# A helical minibinder against a Clostridium phage head closure protein

This site on a phage head closure protein from Clostridium poses a mixed chemical problem. Arginines and lysines, whose charged tips need water or a polar partner, lie among prolines, leucines and phenylalanines, which prefer to be covered. A binder has to accommodate both kinds of surface across the same strands and loops.

The target sequence: MAAFKLNPGELRTPIKIQRSIPGKDEDNRPINIYKDVLSCRAKVTSYKGKQDLEAQGKIYIDEKLITIRKPNFEILDTDIVLLNGKKYDITSIINVDEKGRFYELKVRYAK

The starting design, a 72-residue minibinder: SDEEERLKAEYLERAFAIEDELAKGKTAAEFDAAAAKMRALEAEMSPEMREYFEPTPGVFYGLYEDLMEELQ

This is the structural model for those sequences.
């Protein structure tokens, strides 16, 4: 019956999506430059991952589920999410509604 | 520069406020009024600033289209 609908007011948390672009430093040496490619508000849910590789010992993984409205360009899994002053790597991007209007990003803190 | 970063933050805050107006709207006239405000905000931007912000209004206009579709 009713279509899946996200309340617009649930997207409240400011985030930025950043993309690495090739550039050069003052000495004309190659570097990567991160540029903002989207500023929007998102729904952020803390995702407490378990079973996230016991082979690496007891580590606490800072992961988030981030819901945004789909922008007019493709978000790449190599893009970075800036949230609350921390940069997160994108580990998955999926469409979460039947009409393809929302993305859910799974992200993990990048040191 | 610090002034440029301050201007970016100001535009973003104003854009989010317009998005809130859109989200609270109930009629096509209210949606169109919010869209007119977003177009006016974009018109205030220099070409360089507009390039920086280009995808952000796309999210706004996506919400606008969804709300207009729901009225039908």
């Amino acid at each position: 019956m009713a279509a899946f609908k996200l309340n617009p007011g649930e997207l409240r948390t400011p985030i930025k999506i950043q993309r690495s672009i090739p550039g050069k430093d003052e000495d004309n040496r190659p570097i990567n430059i991160y540029k903002d490619v989207l500023s929007c508000r998102a729904k952020v849910t803390s995702y407490k991952g378990k079973q996230d590789l016991e082979a690496q010992g007891k580590i606490y993984i800072d992961e988030k589920l981030i819901t945004i409205r789909k922008p007019n360009f493709e978000i790449l899994d190599t893009d970075i999410v800036l949230l609350n002053g921390k940069k997160y790597d994108i580990t998955s991007i999926i469409n979460v509604d039947e009409k393809g209007r929302f993305y859910e990003l799974k992200v993990r803190y990048a040191k | 520069s610090d002034e440029e970063e301050r201007l970016k933050a100001e535009y973003l805050e104003r854009a989010f406020a317009i998005e809130d107006e859109l989200a609270k709207g109930k009629t096509a006239a209210e949606f169109d009024a919010a869209a007119a405000k977003m177009r006016a905000l974009e018109a205030e931007m220099s070409p360089e600033m507009r390039e920086y912000f280009e995808p952000t209004p796309g999210v706004f206009y996506g919400l606008y289209e969804d709300l207009m579709e729901e009225l039908q």

All the structures here are predictions, and effects on binding are computed from them rather than measured. Each design is made from the best design so far and compared with it.

## Helix 3 and the target's arginines

Relative to the starting design, Ala15→Tyr + Asp66→Glu is predicted to make a much poorer binder. Ala15, in helix 1, has no persistent contact with the target, whereas Asp66, in helix 3, forms salt bridges with target Arg69 and Arg101. The variant cannot be placed reliably. Glutamate keeps the charge but may reach too far, although the bulky tyrosine could also be responsible.

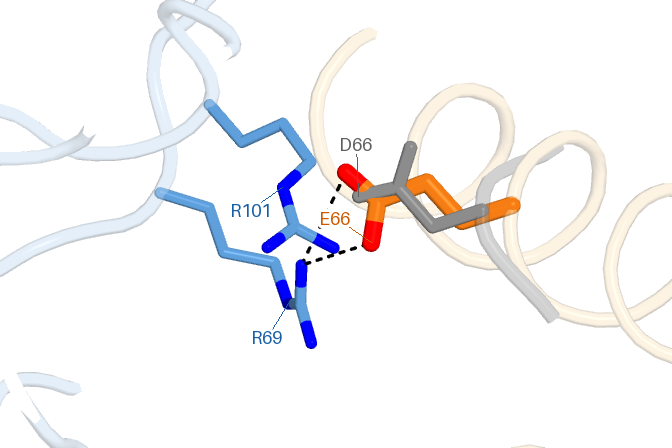
Asp66→Glu beside target Arg69 and Arg101, with the old side chain in gray, the new one in orange and target residues in blue. In every panel, a dashed line is a polar contact in that particular model; the discussion ignores those that don't recur across predictions.

The complex bearing Asp66→Asn alone is likely far looser than the starting one, and no dependable binding arrangement emerges. Asparagine is nearly the size of aspartate but neutral, which suggests that the target's arginines need the negative charge itself.

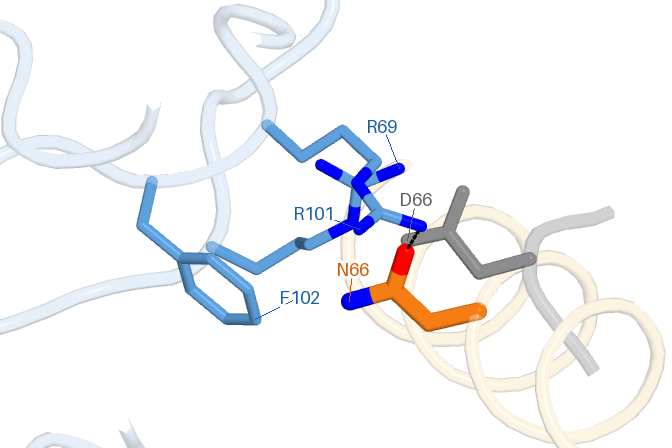
Asp66→Asn with target Arg69, Arg101 and Phe102.

According to the structural model, Leu63→Ala decreases binding. Leu63, a turn from Asp66, rests against target Pro8 and Arg69. With alanine the binder's position becomes uncertain, plausibly because a methyl group cannot fill the space between the proline ring and the arginine.

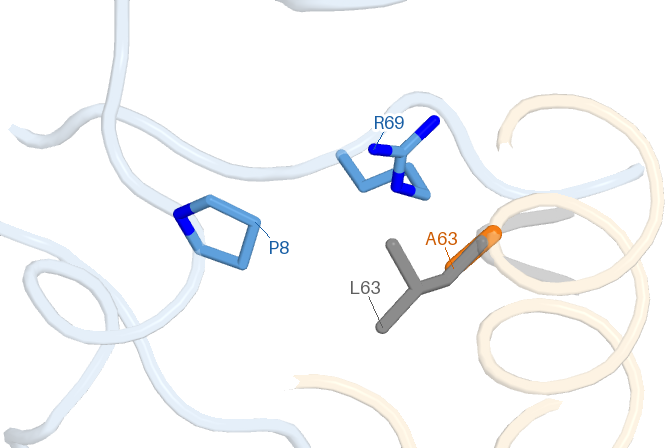
Leu63→Ala with target Pro8 and Arg69.

## The target's strands and the binder's scaffold

When Leu12→Gln is introduced, the predicted complex is weaker. Leu12, in helix 1, lies against target Ser39, which glutamine only grazes, and binder Leu63 also loses touch with target Pro8. A serine might seem to invite a polar partner, but close nonpolar packing appears to serve better here.

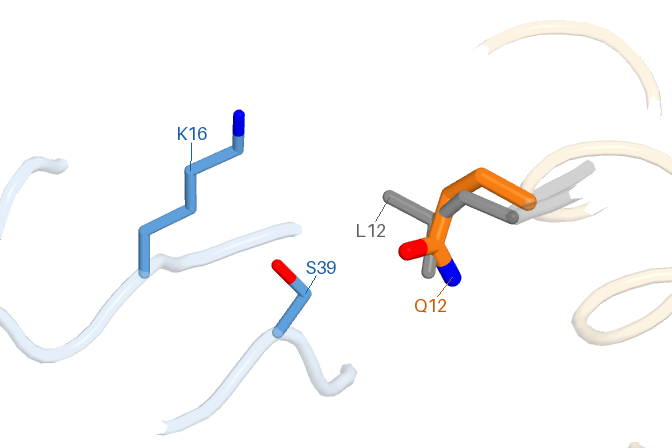
Leu12→Gln with target Lys16 and Ser39.

Set Tyr52→Gln + Gly58→Leu against the starting design, and the predicted advantage goes to the starting design. Tyr52, in helix 3, hydrogen-bonds to target Lys16 and Asp36 and leans on the aspartate; the shorter glutamine holds no lasting contact. Leu58 meets target Asn72 more fully than glycine does, but binder Val59 comes away from target Pro71. Either substitution could account for the loss.

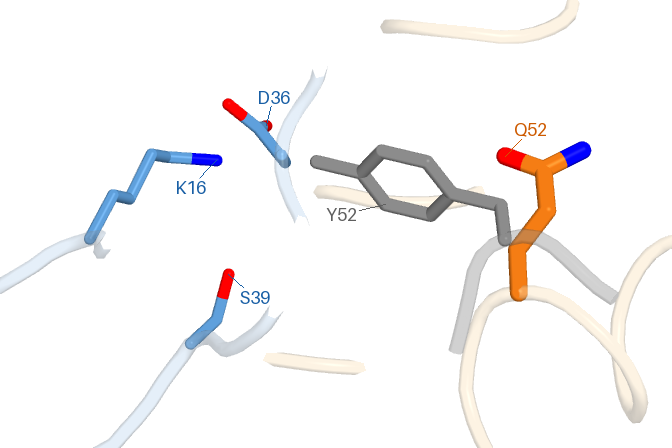
Tyr52→Gln with target Lys16, Asp36 and Ser39.

Phe16→Val makes a far poorer binder in the prediction. From helix 1, Phe16 covers target Pro14, Cys40 and Arg41, with a backbone hydrogen bond to Arg41 as well. The valine variant finds no convincing placement. Being hydrophobic is evidently not enough: a small, branched side chain probably cannot span the surface that the ring covers.

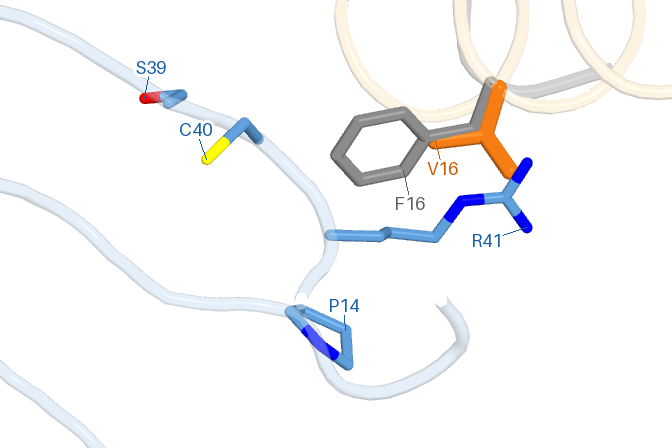
Phe16→Val, laid onto the earlier design's pose, with target Pro14, Ser39, Cys40 and Arg41.

With Asp2→Glu + Phe31→Leu, the complex is likely tighter than the starting one. Neither position, in helix 1 and helix 2 respectively, engages the target consistently before or after, so their contacts do not explain the gain. Glutamate suits a helix better than aspartate, and an indirect effect on the fold is conceivable. Both substitutions are carried forward.

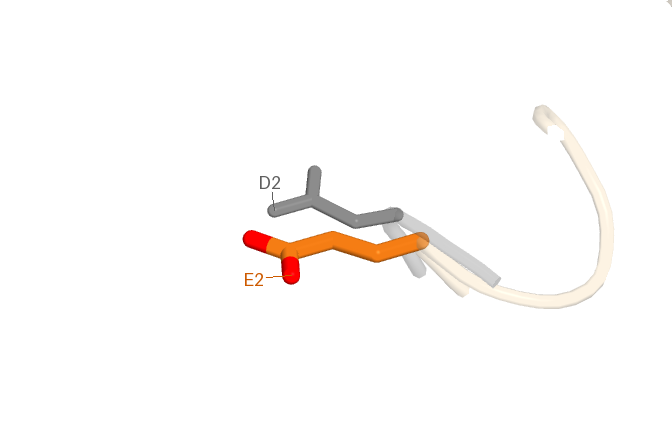
Asp2→Glu, with no target residue close enough to be drawn.

## Around target Arg41 and Arg69

In the model, Glu19→Gly + Asp66→Thr sharply decreases binding. Glu19, in helix 1, pairs with target Arg41, and Asp66 with target Arg69 and Arg101. Both charges disappear, glycine may loosen the helix, and the complex is left ill defined. Given the asparagine result, losing Asp66 could be enough, but this pair cannot separate the causes.

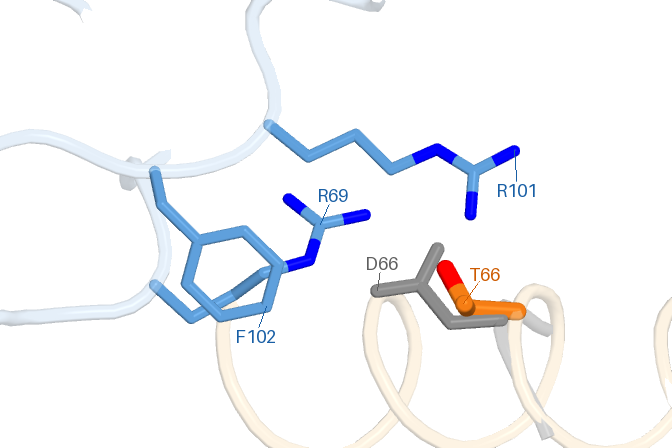
Asp66→Thr, laid onto the earlier design's pose, with target Arg69, Arg101 and Phe102.

Introducing Gly62→Asp gives a weaker predicted complex. In the best design so far, Gly62 of helix 3 makes a backbone hydrogen bond to target Arg69. Aspartate merely brushes target Arg69, Lys70 and Asn72, while binder Leu63 loses target Leu11 and Phe102, and binder Leu67 loses target Pro8. An acid looks attractive among these basic residues, but this one seems to displace the helix without gaining a salt bridge.

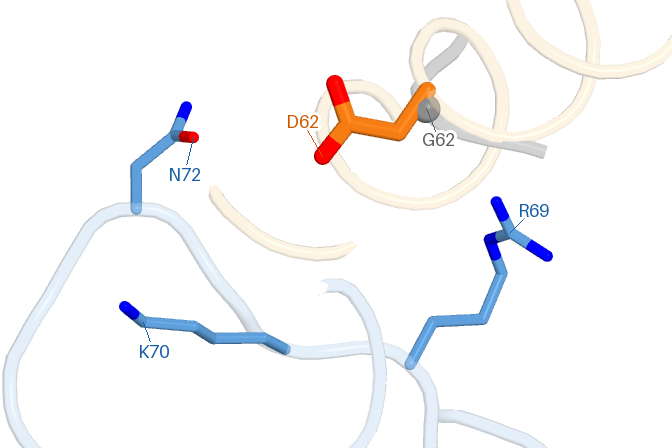
Gly62→Asp with target Arg69, Lys70 and Asn72.

Between Ala15→Met and the best design so far, the variant has the advantage in predicted binding. Like alanine, methionine at this helix 1 position makes no sustained contact with the target. It may improve the binder's own packing, though the interface offers no direct explanation. Met15 is kept.

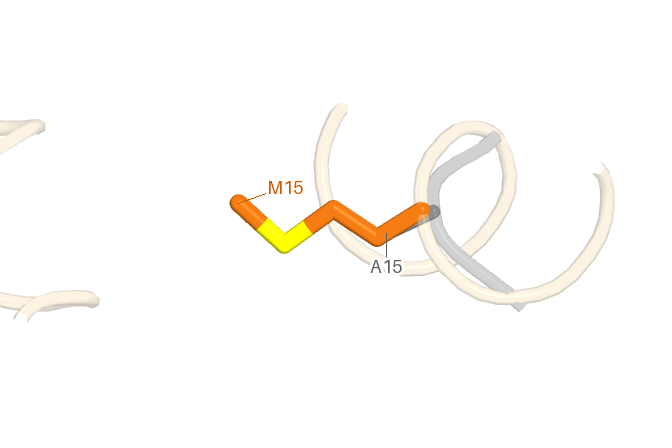
Ala15→Met, with no target residue near enough to be shown.

Relative to the Met15 design, Glu19→Trp + Leu63→His is expected to make a much poorer binder. Tryptophan removes the salt bridge to target Arg41, and histidine puts a polar ring where leucine nestles among target Leu11, Arg69 and Phe102. The prediction does not settle on a binding mode. Both changes are suspects, though the result fits the earlier sensitivity of Leu63.

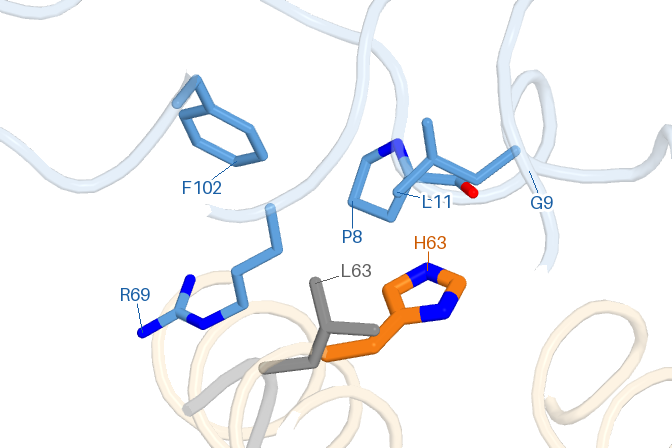
Leu63→His with target Pro8, Gly9, Leu11, Arg69 and Phe102.

The complex carrying Asp66→Phe is likely much looser than with the best design so far. The ring does find partners in target Pro8, Arg101 and Phe102, but the salt bridges to target Arg69 and Arg101 are gone. Added packing apparently cannot replace a well-placed carboxylate.

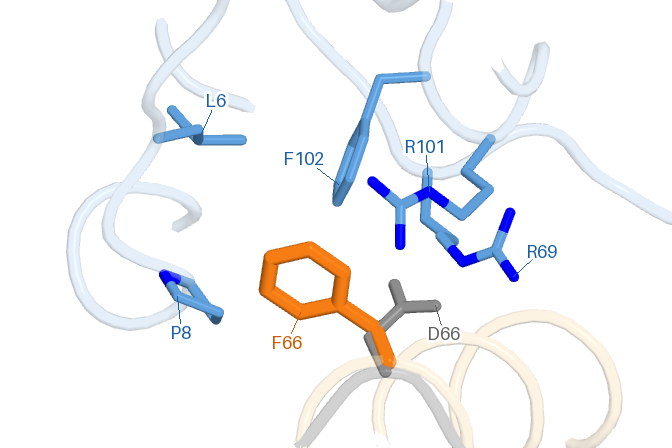
Asp66→Phe with target Leu6, Pro8, Arg69, Arg101 and Phe102.

By the structural model, Val59→Arg greatly decreases binding. Val59, in helix 3, fits against target Arg69 and Pro71, and its replacement leaves the binder without a credible position on the target. A long, positive side chain probably both crowds this spot and repels the target arginine.

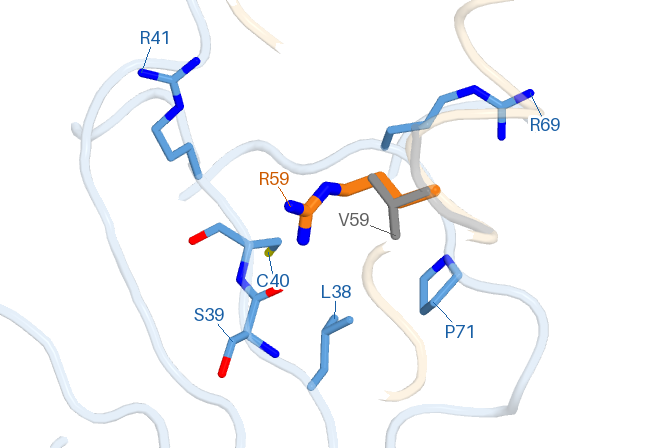
Val59→Arg, laid onto the earlier design's pose, with target Leu38, Ser39, Cys40, Arg41, Arg69 and Pro71.

## The Arg41 edge and the early turns of helix 3

When Glu19→Gln + Pro57→Ala is introduced, the modelled complex is much tighter. The direct contacts hardly suggest this: Gln19 gives up the salt bridge and only skims target Leu11 and Arg41, and binder Phe16 loses its backbone hydrogen bond to target Arg41. Position 57 stays clear of the target as either residue, but nearby Pro55 gains contact with target Leu38. Removing a proline may let helix 3 seat better, although neither substitution is tested alone. Both are carried forward.

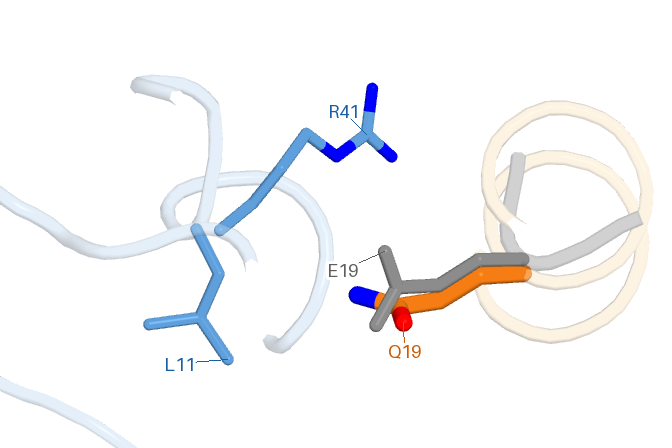
Glu19→Gln with target Leu11 and Arg41.

For Asp20→Arg against this new best design, the prediction favors the existing design by a wide margin. Asp20, in helix 1, forms a salt bridge with target Arg41. Reversing the charge presumably turns attraction into repulsion, and no trustworthy arrangement of the complex is found.

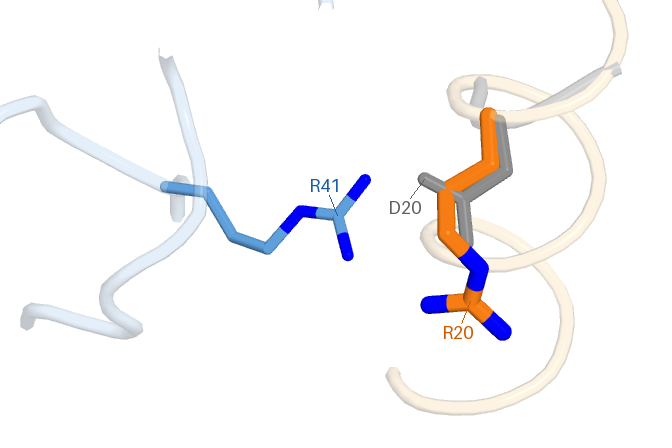
Asp20→Arg, laid onto the earlier design's pose, with target Arg41.

Gln19→Glu + Gly62→Ala gives a predicted binder about equivalent to the best design so far. Glu19 recovers its salt bridge to target Arg41, the Phe16 backbone hydrogen bond returns, and Ala62 rests against target Arg69 in place of glycine's hydrogen bond. Meanwhile binder Ala23 loses target Pro8, and binder Pro55 loses target Leu38 and Phe73. The tie hints that Gln19 is not essential to the earlier gain, though Ala62 could be compensating. Neither change is adopted.

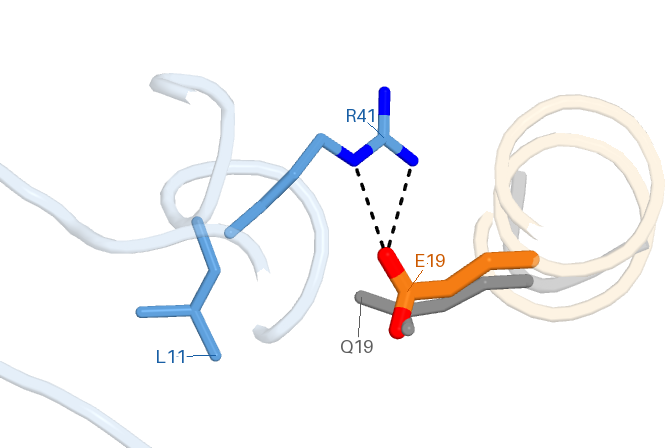
Gln19→Glu with target Leu11 and Arg41.

The complex with Asp20→Thr + Pro55→Gly is likely looser than with the best design so far. Thr20 keeps a hydrogen bond to target Arg41, but without the charge pairing. Pro55 fits against target Leu38 and Phe73, whereas glycine makes only glancing contact with these and target Asn72. The weaker polar interaction, the lost packing or both may be responsible.

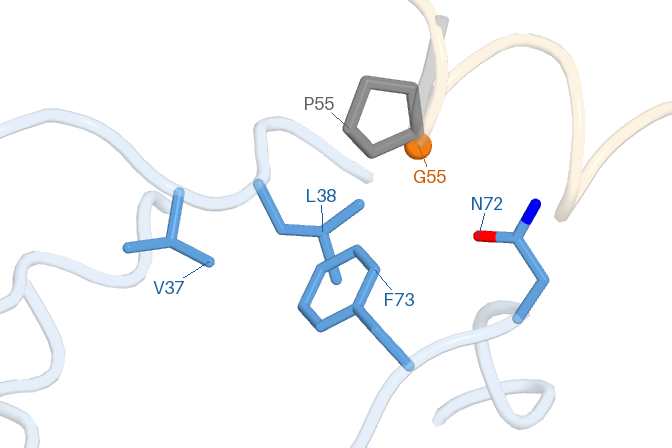
Pro55→Gly with target Val37, Leu38, Asn72 and Phe73.

## What the target wants from a binder

The best design overall carries Asp2→Glu + Ala15→Met + Glu19→Gln + Phe31→Leu + Pro57→Ala. It is predicted to bind far better than the starting design, with a confidently modelled interface.

Its sequence: SEEEERLKAEYLERMFAIQDELAKGKTAAELDAAAAKMRALEAEMSPEMREYFEPTAGVFYGLYEDLMEELQ

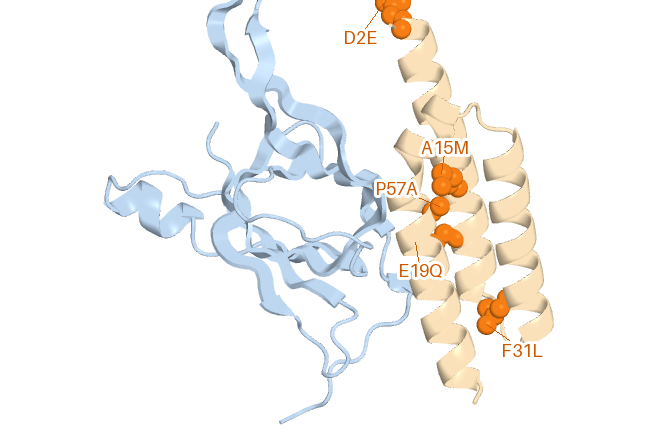
The whole final complex, with the target in pale blue, the binder in pale orange and side chains that differ from the start as orange spheres.

The predictions favor acids at particular positions: Asp66 facing target Arg69 and Arg101, and Asp20 facing target Arg41. Binder Glu69 also pairs with target Lys99 and Arg101, but is never varied. Not every acid helps, since position 19 does well without one and aspartate at 62 is unfavorable.

Around these charges, the models favor well-fitted nonpolar side chains: a broad ring at 16 over target Pro14, Cys40 and Arg41, leucine at 12 against target Ser39, compact valine at 59 beside target Pro71, and leucine at 63 among target Pro8, Leu11, Arg69 and Phe102. Tyr52, Pro55 and a small residue at 62 look worth keeping, though that evidence comes largely from paired substitutions.

The changes to avoid, on these predictions, are neutralizing Asp66, placing positive charge at 20 or 59, and shrinking Phe16 or Leu63. The predicted gains all come from positions with little or no target contact in the final design, which argues for preserving the central contacts and refining the helices that present them.